Reading a minibinder interface on a DNA deaminase immunity protein

A tyrosine on the face of a beta sheet, with methionine and phenylalanine for neighbours, marked this site on the double-stranded DNA deaminase immunity protein of Burkholderia cenocepacia. The binder was a helical minibinder of 77 residues. All structures and outcomes here came from computation, with no experiment to confirm them.

Target sequence: MYADDFDGEIEIDEVDSLVEFLSRRPAFDANNFVLTFEESGFPQLNIFAKNDIAVVYYMDIGENFVSKGNSASGGTEKFYENKLGGEVDLSKDCVVSKEQMIEAAKQFFATKQRPEQLTWSEL

Starting binder: MLSEEQVKKIKEILEEVLKKSKDYKMTEAQVESMKSVLEKLEEKPDELIPIVLIQLLRMPGKLAREAIEKIKEIANQ

Each mutant was built on the incumbent, meaning the best design so far, and compared with it. Residues are the binder's unless assigned to the target.

1. P50I and L57F altered helix 3, where proline had rested on target L90 and leucine on target E81. Adding them was predicted to tighten binding, and this mutant became the incumbent. I50 reached target Y57 as well as L90, while F57 stayed against target E81. Fuller hydrophobic coverage of the sheet may have helped, though neither substitution was tested alone.

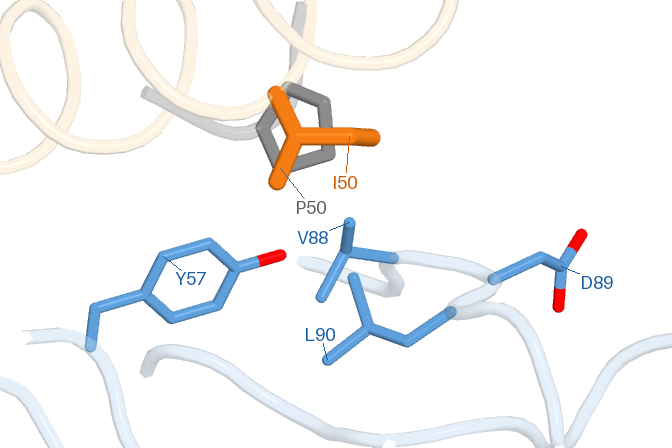
P50I beside target Y57 and L90, with the old side chain in gray, the new one in orange and target residues in blue. Dashes in these pictures mark polar contacts in a single prediction; the text goes by what most predictions agree on, which may be fewer bonds.

2. S36N and R58N replaced a serine that grazed target G62 and an arginine that lay on target V34 and formed salt bridges to target D4 and E81. The result was a large decline in predicted binding. The binder could not be placed reliably, so any explanation is tentative, but asparagine may have been too short to find a partner from position 58.

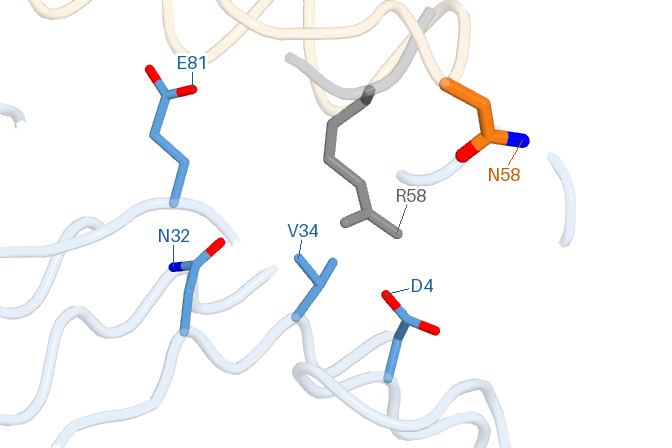
R58N near target D4, V34 and E81.

3. S33A removed a hydroxyl from helix 2 where it met target F42. Computed binding was higher, and the substitution was kept. Alanine preserved that contact, although K40 lost a hydrogen bond to the target backbone. A small nonpolar side chain probably suited the aromatic ring better than a polar one.

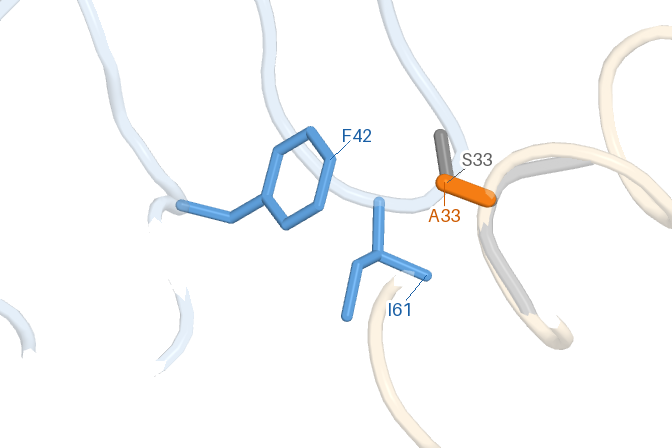
S33A beside target F42 and I61.

4. K8E, T27N, E47A and I71V came together. Of the old residues, only E47 had a steady contact, with target L123. The set was a predicted setback. N27 gained a hydrogen bond to the backbone of target S40, but A47 hardly reached target L123, and K44 let go of target E122 and L123. A looser hold on that end of the target may have outweighed the gain.

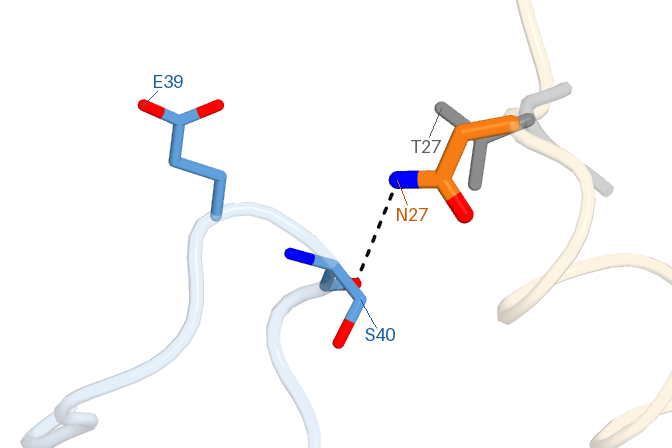
T27N near target E39 and S40.

5. E32Y and A33L enlarged neighbours that had brushed target I61 and leaned on target F42, respectively. Modelled in the complex, this mutant seemed a far weaker binder. Y32 settled on target I61 and L33 still met target F42, but I54 lost target N46. Extra bulk on helix 2 may have disturbed the seating of helix 3.

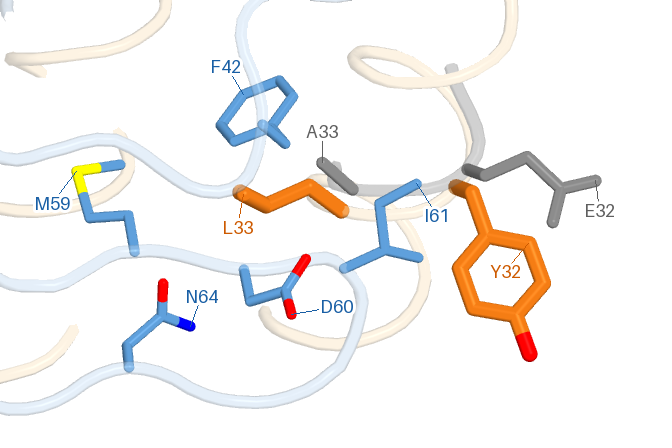
A33L and E32Y with target F42, M59 and I61.

6. Q30L and K72R changed a glutamine at the fringe of target F42 and a helix 4 lysine hydrogen bonded to the backbone of target E87. The pair was predicted to make binding much weaker. R72 formed a salt bridge with target E81, but the binder shifted, and K44 and E47 came off target L123. The new charge pair apparently could not compensate for that rearrangement.

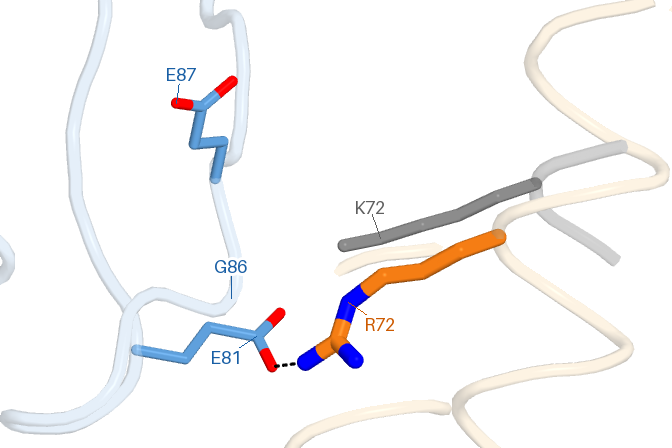
K72R near target E81, G86 and E87.

7. R58Q and R65E removed arginines that paired with target D4 and E81, respectively; R58 also touched target V34. They brought no real shift in computed binding, and the incumbent stayed. Q58 hydrogen bonded to target Q44, while E65 had no lasting partner. Both salt bridges looked dispensable, perhaps because exposed charges gain little by trading water for each other.

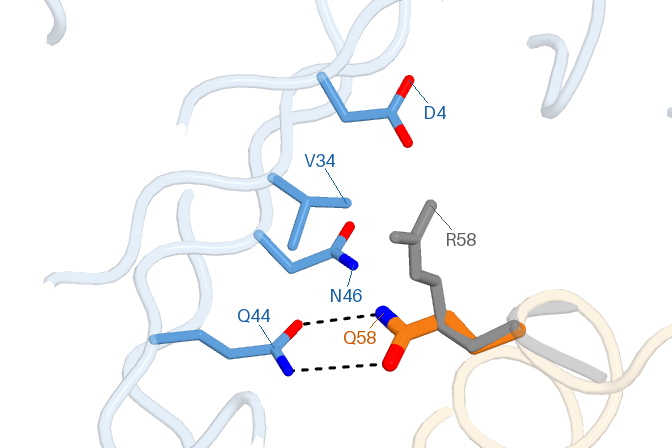
R58Q among target D4, V34 and Q44.

8. V37N, I50Y, I54T and F57N put polar groups at four hydrophobic positions. V37 had skimmed target N64, while the other three covered the sheet, including target F48, Y57, M59 and L90. Predicted binding was far lower. No dependable arrangement of the complex emerged, plausibly because so much of the nonpolar face had changed at once.

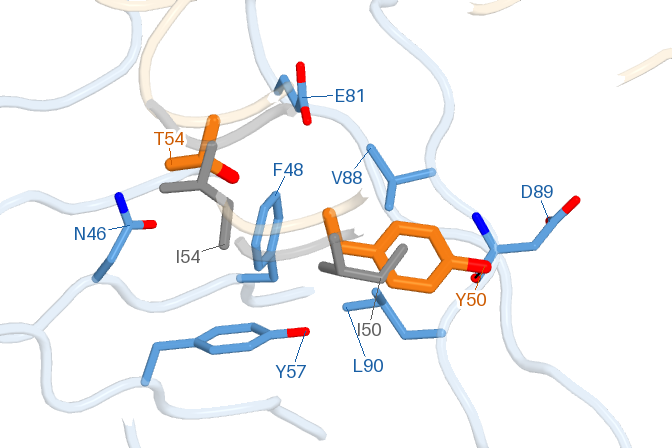
I50Y and I54T with target F48, Y57 and L90.

9. S36N, E47A, F57R and A75V were combined. S36 had bordered target G62, E47 had met target L123, and F57 had covered target F48 and E81, while A75 lacked a regular partner. In the prediction this was a wash, and none was kept. R57 hydrogen bonded to target N32 and the backbone of target E81, and N36 to the backbone of target I61. These bonds may have offset lost packing, including that of I54 on target Y57.

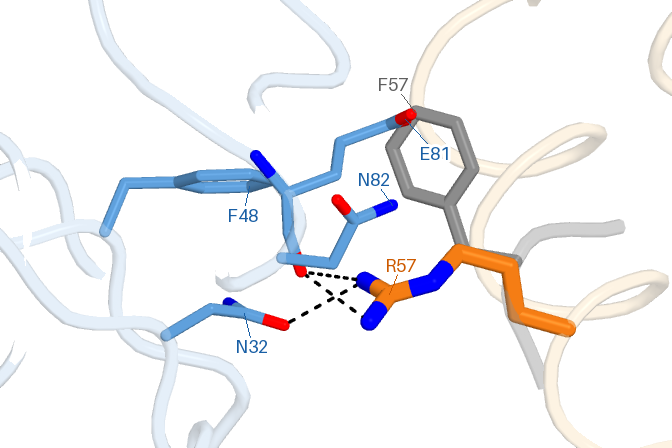
F57R beside target N32, F48 and E81.

10. K72N shortened the lysine that reached the backbone of target E87. The modelled mutant seemed no different as a binder and was not retained. N72 made no persistent contact, suggesting that the original hydrogen bond had contributed little.

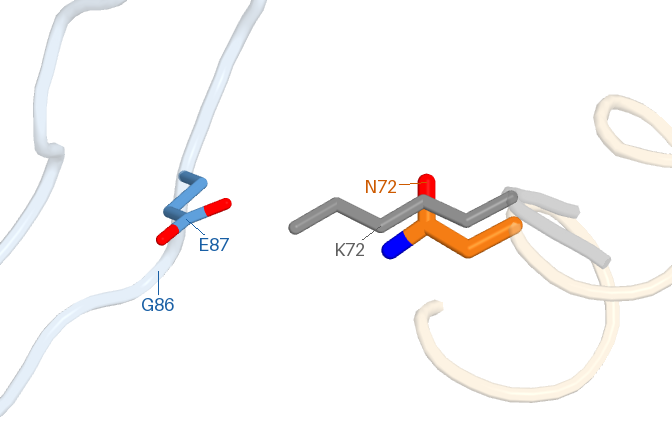
K72N near target G86 and E87.

11. S36N alone replaced the serine at the edge of target G62. It was predicted to leave binding about the same, so the incumbent stood. N36 rested on target G62 and hydrogen bonded to the backbone of target I61, perhaps only repaying the cost of displacing water.

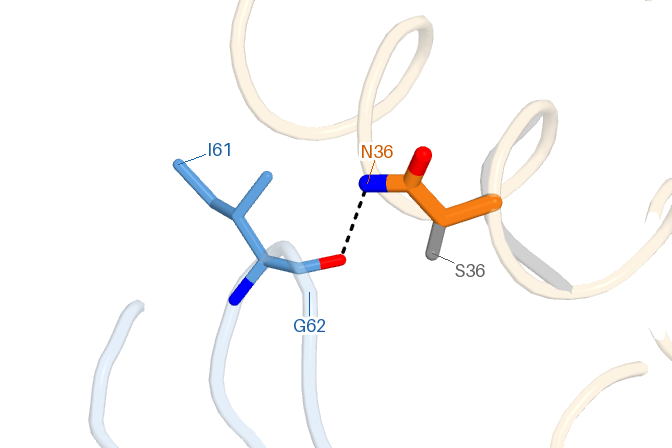
S36N beside target I61 and G62.

12. A33F, I50T, I54L and F57Y changed the alanine against target F42 and three residues lying across target F48, Y57 and L90. What followed was a steep drop in computed binding. F33 touched more of the target and the new tyrosine hydrogen bonded to target E81, but T50 scarcely reached the sheet and L54 lost target Y57 and M59. Contacts at the rim apparently could not replace central packing.

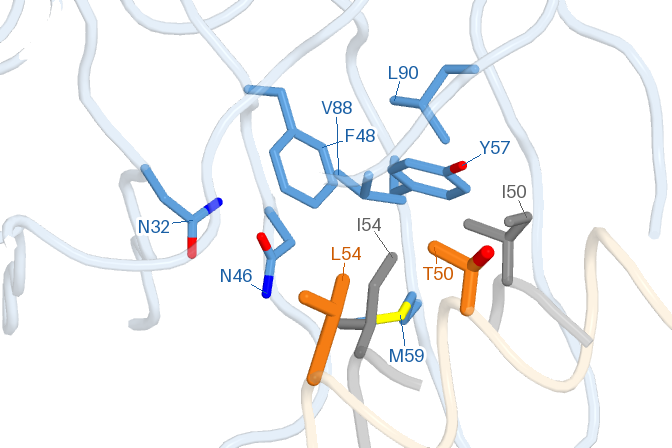
I54L and I50T over target F48, Y57, M59 and L90.

13. A29W, E47L, I50V and I51M were tried together. A29 had touched target F42, E47 target L123, and the two isoleucines target Y57 and its surroundings. Modelled binding was much lower. W29 lay against target S40 and I61 instead of F42, and M51 lost target L123, yet L47 and V50 both gained partners. The contacts did not clearly explain so large a loss.

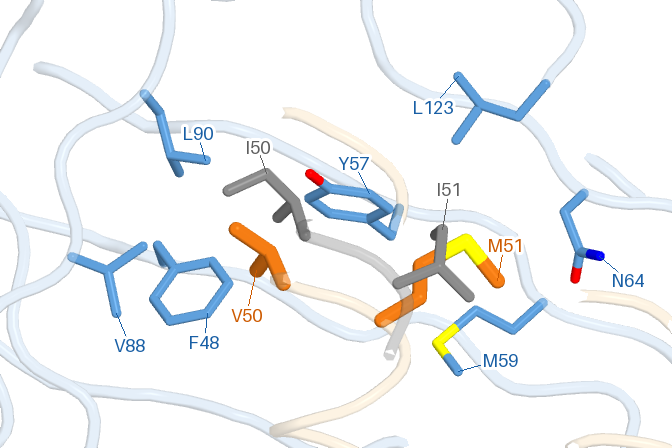
I51M and I50V with target Y57, M59, L90 and L123.

14. E42D and R65E altered a glutamate with no stable target contact and the arginine paired with target E81. The computed outcome was a draw, leaving the incumbent in place. Neither new residue engaged the target, again suggesting that the salt bridge from position 65 was optional.

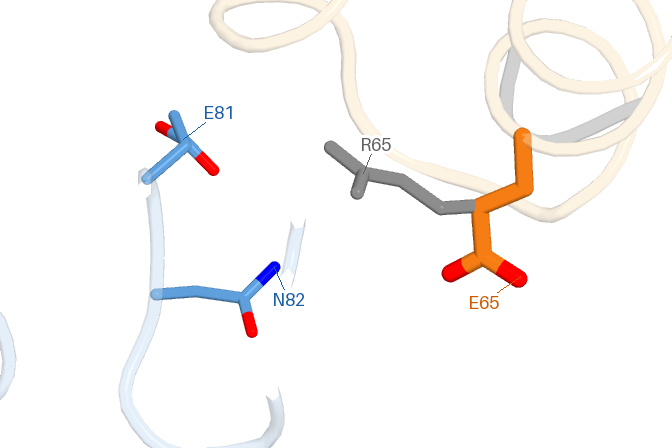
R65E near target E81 and N82.

15. Q30I, S36T, I54Q and K72H affected light contacts with target F42 and G62, the isoleucine seated among target N46, F48, Y57 and M59, and the bond to target E87. They were predicted to weaken binding greatly, and the binder's position became uncertain. Putting a polar amide into the largely hydrophobic seat of I54 was a plausible cause, though it was not isolated.

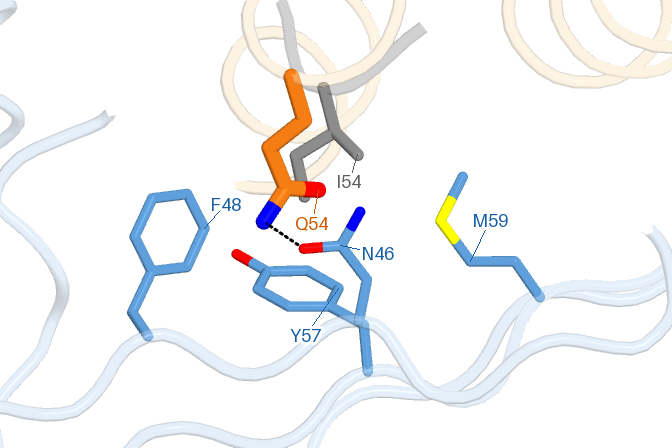
I54Q among target N46, F48, Y57 and M59.

16. E32N, S36Y, I54L and R58Y replaced two residues skirting target I61 and G62, the same central isoleucine, and the arginine at target D4 and V34. Predicted binding declined. Both tyrosines found hydrogen bonds to the target backbone and L54 kept the isoleucine's partners, but A29 lost target F42 and F57 lost target E81. Accommodating the new rings may have cost packing elsewhere.

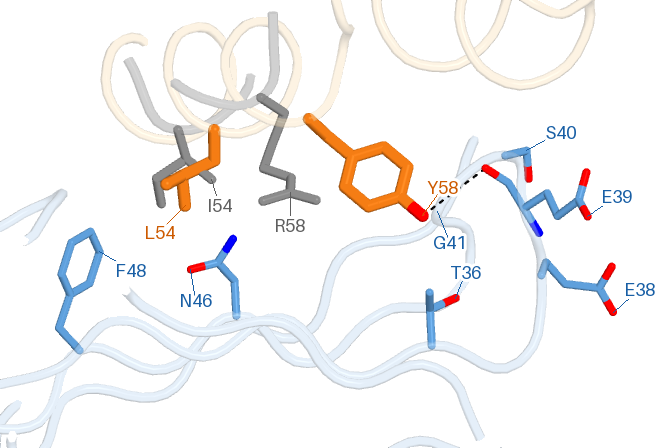
I54L and R58Y with target E39, S40, N46 and F48.

17. T27N, S36N, R58Q and I71V changed two residues without steady contacts, T27 and I71, along with the serine near target G62 and the arginine at target D4 and V34. Computed binding was slightly higher, making this the incumbent. N27 and N36 hydrogen bonded to the target backbone at S40 and I61, Q58 bonded to target Q44, and A29 and E32 closed against target I61. Several small gains at the rim may have added up.

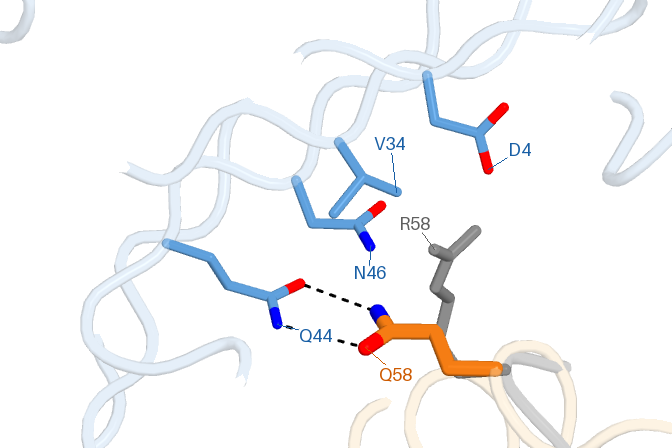
R58Q with target D4, Q44 and N46.

That last mutant was the best overall, with predicted binding far better than the starting binder's. It carried T27N, S33A, S36N, P50I, L57F, R58Q and I71V, and its interface was modelled with confidence.

Final binder: MLSEEQVKKIKEILEEVLKKSKDYKMNEAQVEAMKNVLEKLEEKPDELIIIVLIQLFQMPGKLAREAIEKVKEIANQ

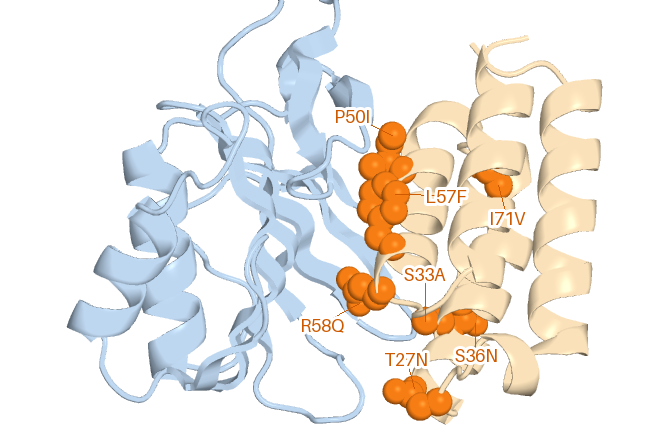
The final complex, with the target in pale blue, the binder in pale orange and side chains that differ from the start as orange spheres.

For this target, the predictions favored a hydrophobic helix 3 laid across the sheet: isoleucines at 50, 51 and 54 over target F48, Y57, M59 and L90, with phenylalanine at 57, although arginine there was tolerated in one combination. They favored alanines at 29 and 33 against target F42 and I61, and keeping K44, E47 and L48 in touch with target L123. At the rim, amides at 27, 36 and 58 supplied hydrogen bonds, with at most a slight predicted benefit.

The salt bridges from 58 and 65 and the hydrogen bond from 72 appeared expendable, though mutants containing R58N or K72R fared badly. The predictions disfavored polar residues at 50 or 54 and bulky ones at 29 or 33, with the caution that all of these were seen only alongside other substitutions.